Q: What is the target?

A: Molybdenum cofactor guanylyltransferase from Pedobacter, or possibly one domain of it.

Q: The target sequence is MENKLMGVVLCGGESKRMGKDKGLLLKDEQPWAVIIADKLAQHGLEVAVSVNELQKQSYRNIFPERTLIVDHIPISGPLNGLLSVHQRFPDHDLLLMACDLTEMDKDTLDTLIGAYREQPGHEFYVYRHNGFAEPFCAIYTAAALAAVLQQQESGELRRYSLHERFETGNTLYLTIDDLSVFKNFNHPV

The starting design, a 66-residue minibinder, is MSEQVRLQIEDAIEELEKYAGAMKELAEKAKENGGMSEEDEILFILPLQNFERSLDDLIEVLEKNA

Predicted structure:
């Protein structure tokens, strides 16, 4: 029996450099985090929302509490959110999606999920263009995440970059046809 | 500073350098072709967004361990 696939909206791990929480910014009167969660749910995925402790109260206003997974691995960056969701759902593979990819379309997600289902046996499923992968619209398998978590718990983890993991791991790369769907919605005023 | 914190800082800096280098190459190619077209601007999407994310990672590591 193959693992189930779960969608993960990445909202935590960003600095407060601009004093704004991108996941709560509005597009067409909806928070970005809700837009991304809805895109994932429309593909039939259960959805978790990865947040930090400071975000918990504000995100309870727009998501059920059971949906919110709070970062708790002592690592900075997106790996904290990925491993925290993995610990809660260790039998799910995870489709990670950044909350700012509001232009992401159905066909691009269909192609990613289709490749995952039709070509099992890879650790990661990642879009790439001109040598640069996109880790924030990608599938991370439970087995791959379990291995990273074990390295962290044993003190053996030496590389924290998601890009490095794709280069050294068993990765299925997909070609990006339309770069514009990966555009984040930078600056609503 | 612990070894784990140092490694996280080094990883974030390496990624910033990678994406800055990529954007520098794109800008140089656009200059050779007479300026920045709309097609050239689209090529910045991935490296620019990932540069911003790596910068946020670095800031987070430094803030948590100040």
């Amino acid at each position: 029996m193959e693992n189930k696939l779960m969608g993960v909206v990445l909202c935590g791990g960003e600095s407060k450099r601009m004093g704004k929480d991108k996941g709560l910014l509005l597009k067409d009167e909806q928070p970005w985090a809700v837009i991304i969660a809805d895109k994932l749910a429309q593909h039939g995925l259960e959805v978790a929302v990865s947040v930090n402790e400071l975000q918990k109260q504000s995100y309870r206003n727009i998501f059920p509490e059971r949906t919110l997974i709070v970062d708790h691995i002592p690592i900075s960056g997106p790996l904290n959110g990925l491993l925290s969701v993995h610990q809660r759902f260790p039998d799910h593979d995870l489709l990670l999606m950044a909350c700012d990819l509001t232009e992401m379309d159905k066909d691009t997600l269909d192609t990613l999920i289709g490749a995952y289902r039709e070509q099992p046996g890879h650790e990661f499923y990642v879009y790439r263009h001109n040598g640069f992968a996109e880790p924030f619209c990608a599938i991370y398998t439970a087995a791959a995440l379990a291995a990273v978590l074990q390295q962290q718990e044993s003190g053996e983890l030496r590389r924290y970059s998601l890009h490095e993991r794709f280069e050294t791991g068993n990765t299925l790369y997909l070609t990006i046809d339309d770069l514009s769907v990966f555009k984040n919605f930078n600056h609503p005023v | 500073m612990s070894e784990q914190v140092r490694l996280q800082i080094e990883d974030a800096i390496e990624e910033l350098e990678k994406y800055a280098g990529a954007m520098k190459e794109l800008a140089e190619k656009a200059k050779e072709n007479g300026g920045m077209s709309e097609e050239d601007e689209i090529l910045f999407i991935l490296p620019l967004q990932n540069f911003e994310r790596s910068l946020d990672d670095l800031i987070e590591v430094l803030e948590k361990n100040a």

Where does it sit?

A: On a site made mostly of loops. Binder helix 1 runs along target Arg158 to Ser161 and Phe132. Helix 2 spans the target's hydrophobic Leu179 and Phe182, acidic Asp100 and Glu134, and basic Arg17. All structures here are models, and every binding outcome is a prediction from them, not a measurement.

Q: What does Ala22Ile/Glu52Gln do to the starting design?

A: It is predicted to leave binding about the same. In helix 1, Ile22 touches target Phe132 as alanine does. In helix 2, neutral Gln52 gives up salt bridges to target Arg17 and Lys22, which therefore seem dispensable. The starting design remains the current lead.

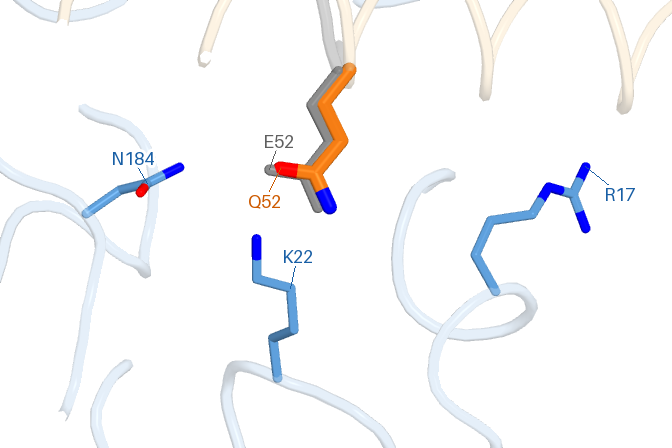
Glu52Gln beside target Arg17, Lys22 and Asn184, with the old side chain gray, the new one orange and target residues blue. Here and below, any dashes link polar atoms that lie close in one sampled model; only those that persist from model to model count as bonds in the text.

Q: And Gln4Met/Arg53Met?

A: This design is predicted to bind far more weakly and is dropped. Met4, in helix 1, still touches target Tyr160 but loses the hydrogen bond to it. Met53, in helix 2, trades salt bridges with target Asp100 and Glu134 for contact with Pro78. Either loss of polar pairing could be responsible.

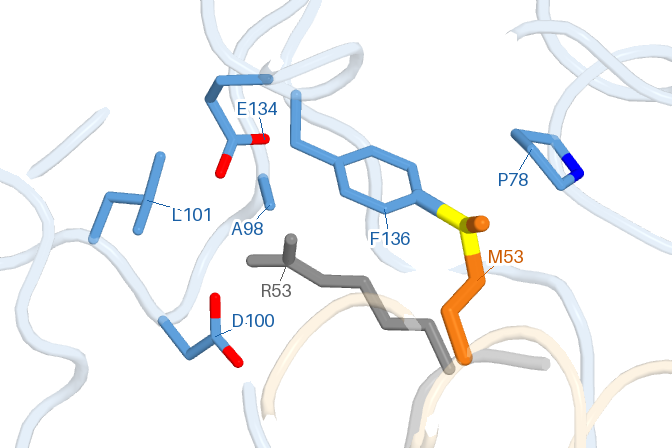
Arg53Met among target Pro78, Asp100, Glu134 and Phe136.

Q: How does Leu43Glu/Glu52Asp fare?

A: It is predicted to strengthen binding and becomes the current lead. Both substitutions lie in helix 2. Leu43 only grazes the target, whereas Glu43 rests against target His129 and hydrogen-bonds to it. The shorter Asp52 loses target Lys22 but keeps the Arg17 salt bridge, adding hydrogen bonds to Arg17 and Asn186. Better polar matching at either position may explain the gain.

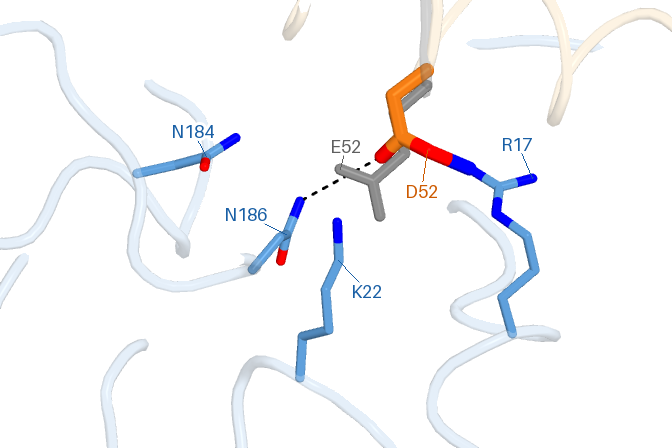
Glu52Asp with target Arg17, Lys22, Asn184 and Asn186.

Q: What about Ile45Val/Asp52Glu?

A: The pair is predicted to be harmless, with no gain, so the lead stands. The smaller Val45, in helix 2, loses target Leu179 but retains Phe182 and Lys183. Glu52 keeps only the salt bridge to target Arg17. This hints that Glu43 matters more than Asp52, though Val45 clouds the comparison.

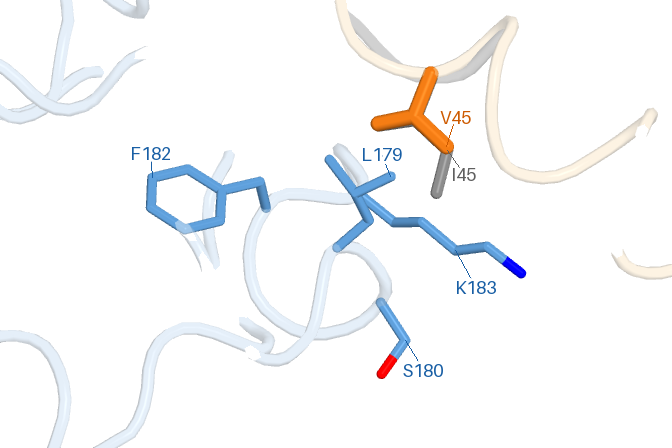
Ile45Val near target Leu179, Phe182 and Lys183.

Q: What comes of Glu15Tyr/Leu48Ala?

A: Predicted binding is similar, and neither substitution is kept. In helix 1, Tyr15 exchanges a hydrogen bond to target Ser161 for bonds to Glu164 and Glu167, without evident profit. Position 48, in helix 2, has no lasting target contact with either side chain.

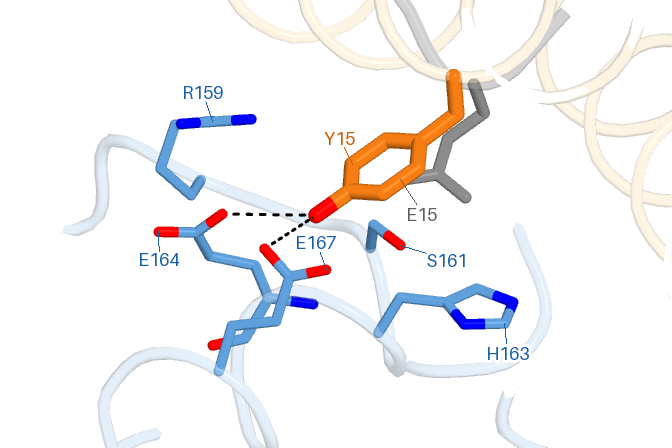
Glu15Tyr with target Ser161, His163, Glu164 and Glu167.

Q: And Asp52Trp/Glu60Thr, both in helix 2?

A: This is expected to be a weaker binder and is set aside. Bulky Trp52 loses aspartate's bonds to target Arg17 and Asn186 and finds no stable replacement. Thr60, probably too short, loses the hydrogen bond to the target's Gly77 backbone and only brushes Ser76.

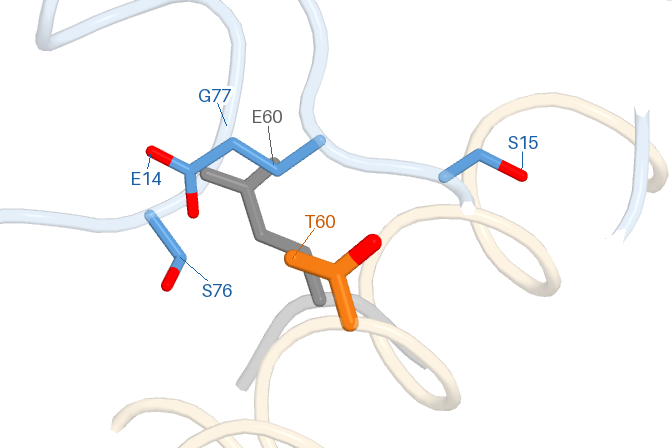
Glu60Thr near target Ser15, Ser76 and Gly77.

Q: What happens with Gln49Asn/Asn50Tyr?

A: It is predicted to bind worse, so the lead stays. In helix 2, Asn49 still hydrogen-bonds to target Phe182 and Asn184 but loses glutamine's packing against Lys183 and Asn184. Tyr50 turns a glancing contact into extensive packing and hydrogen bonding around target Ala133 and Glu134. Those additions may not repay the cost of shortening residue 49 or burying a large ring.

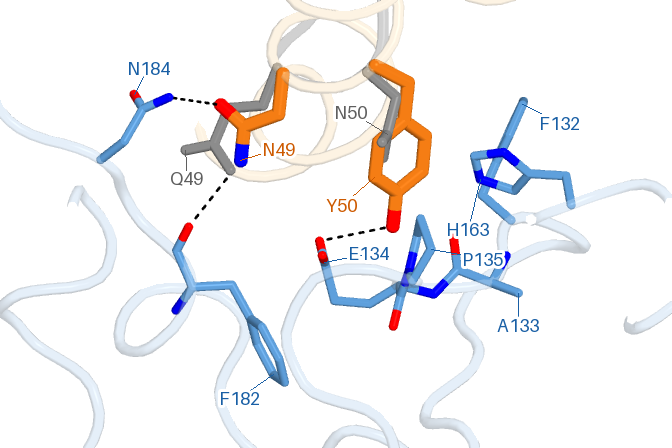
Gln49Asn/Asn50Tyr with target Phe132, Ala133, Glu134, Phe182 and Asn184.

Q: How about Leu46Asn/Glu60Met?

A: It is predicted to weaken binding greatly and is discarded. In helix 2, Asn46 abandons target Leu179 and Phe182 to hydrogen-bond with Ala133 and Glu134, and neighboring binder Ile45 also loses Leu179. Met60 leaves target Ser76 and Gly77 for Gly13 to Ser15. Uncovering the hydrophobic patch is a plausible cause, but so is losing Glu60's backbone partner.

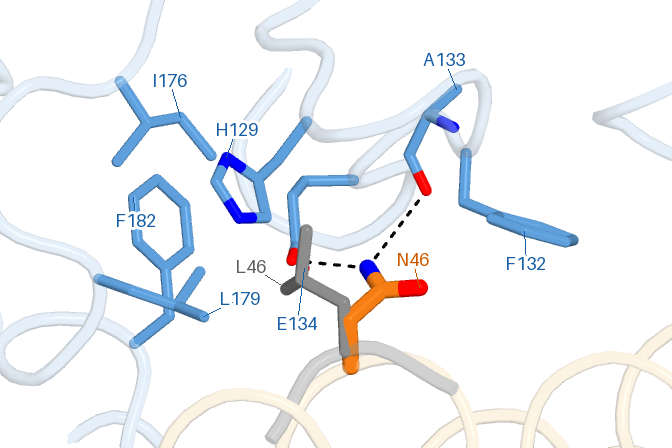
Leu46Asn among target Ala133, Glu134, Leu179 and Phe182.

Q: What does Tyr19Ala/Arg53Met give?

A: It is predicted to bind about as well as the lead, which stays. Ala19, in helix 1, loses the hydrogen bond to target His163 and most contact with Phe132. Met53 again forfeits the salt bridges to target Asp100 and Glu134, while packing against Pro78 and Phe136. Their loss is thus not always costly. That casts suspicion on Gln4Met in the earlier pair, although the backgrounds differ.

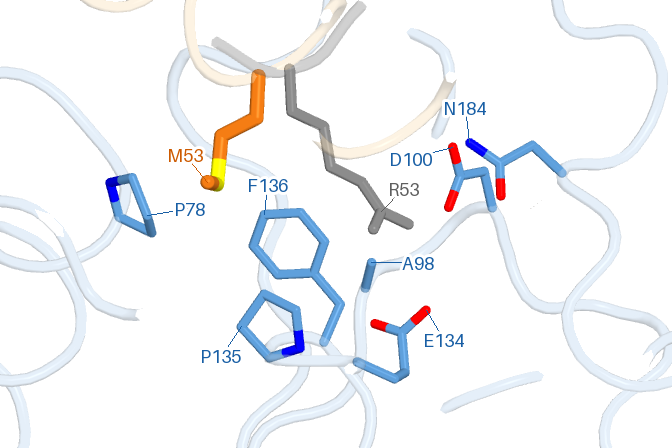
Arg53Met with target Pro78, Asp100, Glu134 and Phe136.

Q: And Gln8Met/Glu14Leu in helix 1?

A: Predicted binding hardly moves, and neither is adopted. Met8 replaces a hydrogen bond to the target's Ser76 backbone with packing against Ile75 and Ser76. Leu14 loses a salt bridge to target Arg159, perhaps tolerable because binder Asp11 also pairs with that arginine.

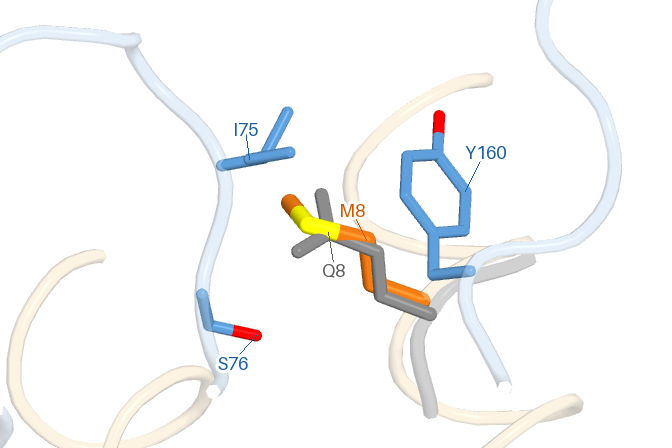
Gln8Met beside target Ile75, Ser76 and Tyr160.

Q: What is the outcome of Leu46Ile/Leu55Phe?

A: These helix 2 substitutions are predicted to be harmless but no help, and are not kept. Ile46 loses target Phe182 yet still covers Leu179, while Phe55 lies against target Arg17 as leucine does. Staying hydrophobic may be enough at both positions.

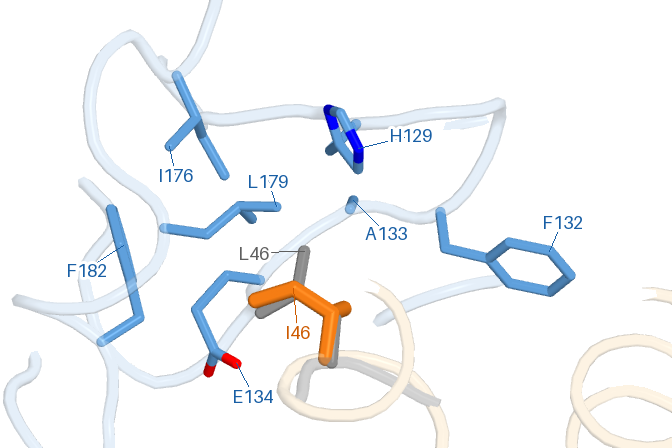
Leu46Ile near target Phe132, Leu179 and Phe182.

Q: What about Gln8Glu/Ile42Leu?

A: This design is predicted to bind more tightly and becomes the current lead, retaining Glu43 and Asp52. Glu8 keeps glutamine's contacts with target Ser76 and Tyr160, and Leu42, in helix 2, still meets target Leu179. Binder Gln4 moves a hydrogen bond from target Tyr160 to the Pro74 backbone. Such similar contacts do not explain the gain.

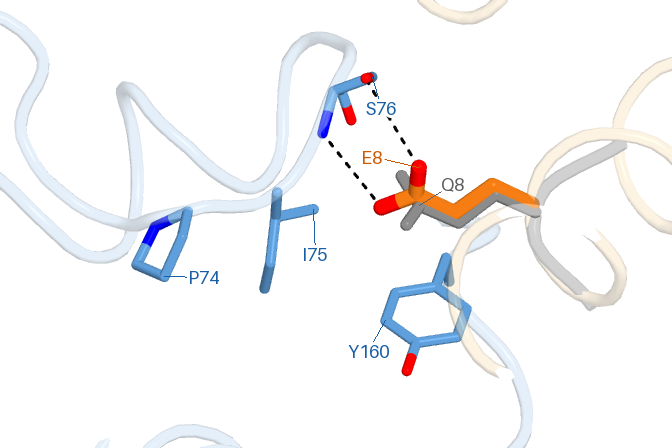
Gln8Glu with target Pro74, Ile75, Ser76 and Tyr160.

Q: And Leu7Asp/Lys64Tyr?

A: The pair is predicted to be harmful and is dropped. In helix 1, Asp7 still touches target Tyr160 but loses Arg158, and binder Gln4 loses a hydrogen bond to target Gln152. Near the end of helix 2, Tyr64 gives up lysine's faint contact with target Ile75 and Ser76. A charged group may sit poorly against the Tyr160 ring.

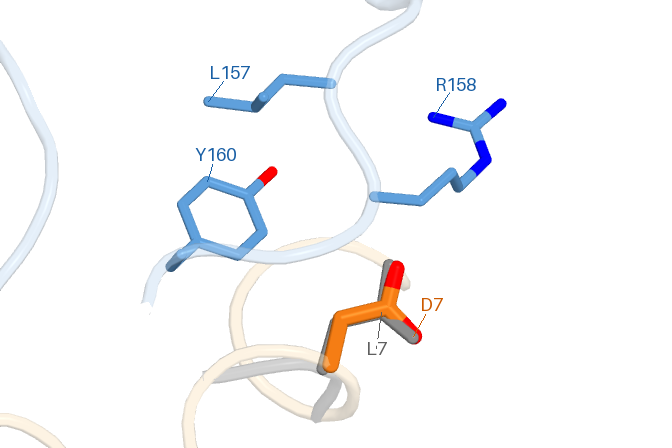
Leu7Asp beside target Leu157, Arg158 and Tyr160.

Q: How does Glu15Trp/Lys18Arg compare?

A: It is expected to be an equally good binder, so the lead holds. In helix 1, Trp15 keeps the hydrogen bond to target Ser161 and spreads over His163 and Glu167. Arg18 exchanges contact with target Phe132 for a salt bridge to Glu167. The added contacts bring no evident advantage.

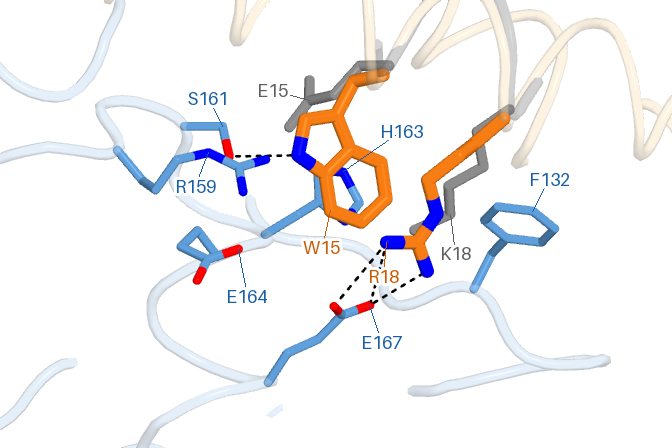
Glu15Trp/Lys18Arg with target Phe132, Ser161, His163 and Glu167.

Q: What about Leu7Asn/Glu15Trp?

A: It is predicted to neither strengthen nor weaken binding and is not kept. Trp15 makes the same contacts, while Asn7 only skims target Arg158 and Tyr160. Leucine's packing thus seems optional, and the Asp7 design may have suffered from its charge or from Tyr64.

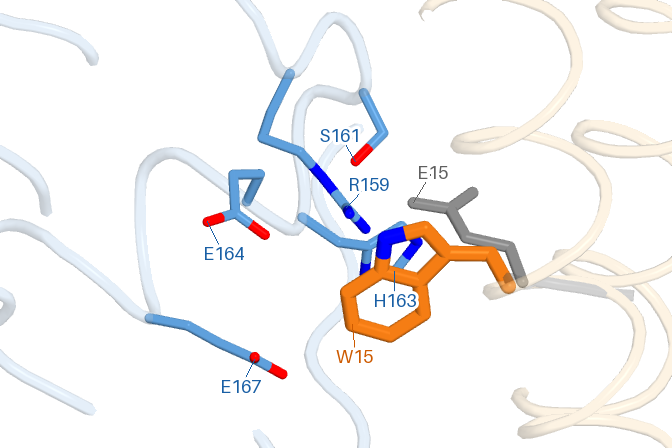
Glu15Trp near target Ser161, His163 and Glu167.

Q: And Glu15Trp/Glu39Arg?

A: Predicted binding is about level, leaving the lead in place. Position 39, in helix 2, stays clear of the target with either charge. Trp15 again covers target His163 and Glu167. Binder Asp11 gains hydrogen bonds to target Ser161 but nears the like-charged Glu164, and binder Leu46 loses target Leu179, so the effects may cancel.

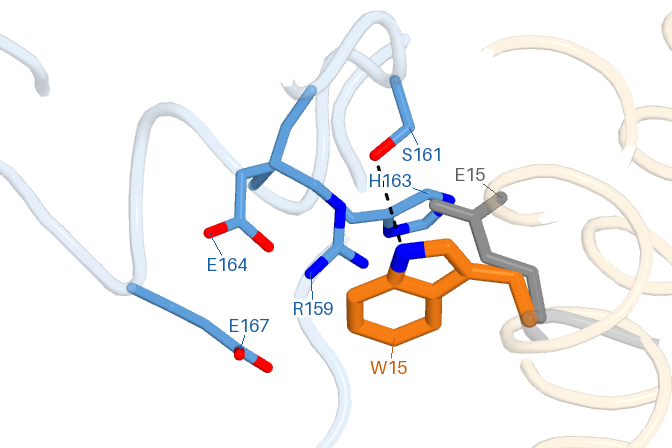
Glu15Trp with target Arg159, Ser161, His163, Glu164 and Glu167.

Q: What does Tyr19Thr/Leu55Phe do?

A: It is predicted to bind much like the lead and is not adopted. The smaller Thr19 still reaches target Phe132, suggesting no ring is needed there. Phe55 keeps contact with target Arg17, though binder Ile59 loses it.

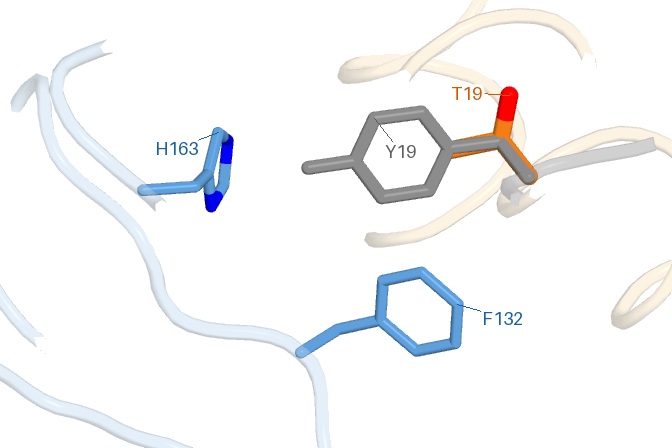
Tyr19Thr beside target Phe132 and His163.

Q: And Leu7Phe/Ile45Phe?

A: It is predicted to bind more weakly and is set aside. Phe7 retains leucine's contacts with target Arg158 and Tyr160. Phe45 keeps target Phe182 and Lys183 but loses Leu179. Val45 loses that contact too without a predicted penalty, so ring bulk at either position is a likelier cause.

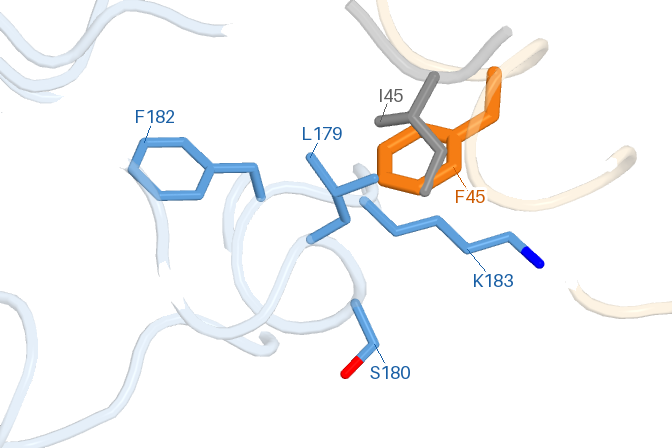
Ile45Phe among target Leu179, Phe182 and Lys183.

Q: Which design is best overall?

A: The one carrying Gln8Glu/Ile42Leu/Leu43Glu/Glu52Asp. It is predicted to bind better than the starting design, with a confidently modeled interface. Its sequence is MSEQVRLEIEDAIEELEKYAGAMKELAEKAKENGGMSEEDELEFILPLQNFDRSLDDLIEVLEKNA

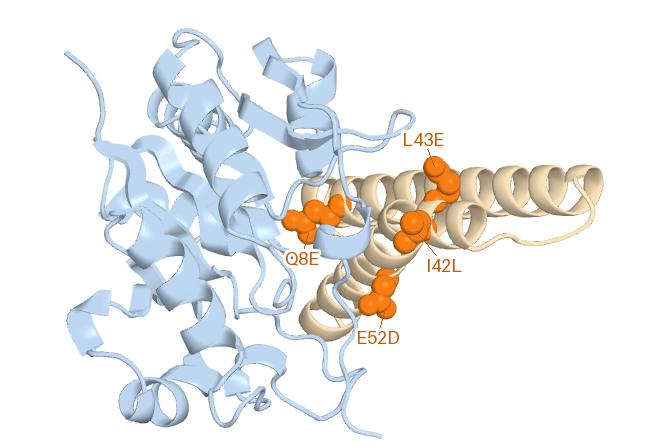
The whole final complex, with the target pale blue, the binder pale orange and side chains that differ from the start as orange spheres.

Q: What does this target want from a binder?

A: Because the substitutions come in pairs, single-position preferences are inferences. On helix 2, the predictions favor aliphatic side chains at binder positions 42, 45 and 46, covering target Leu179 and Phe182. Polar residues flank them: Glu43 bonds to target His129 and Asn130, and Gln49 to the backbone of Phe182 and Asn184. Binder Asp52 and Asp56 pair with target Arg17, and Glu60 reaches the Gly77 backbone. Binder Arg53 pairs with target Asp100 and Glu134, though methionine can be tolerated.

On helix 1, they favor Gln4, Leu7 and Glu8 around target Tyr160, and the best design retains Asp11 against target Arg159. Binder positions 14, 15, 18, 19 and 22 tolerate the changes tried, without a predicted gain.

The predictions argue against methionine at binder position 4, aspartate at 7, asparagine at 46, and shortening Gln49 or replacing Glu60. They also discourage large rings at 7, 45, 50, 52 and 64, even where those add contacts.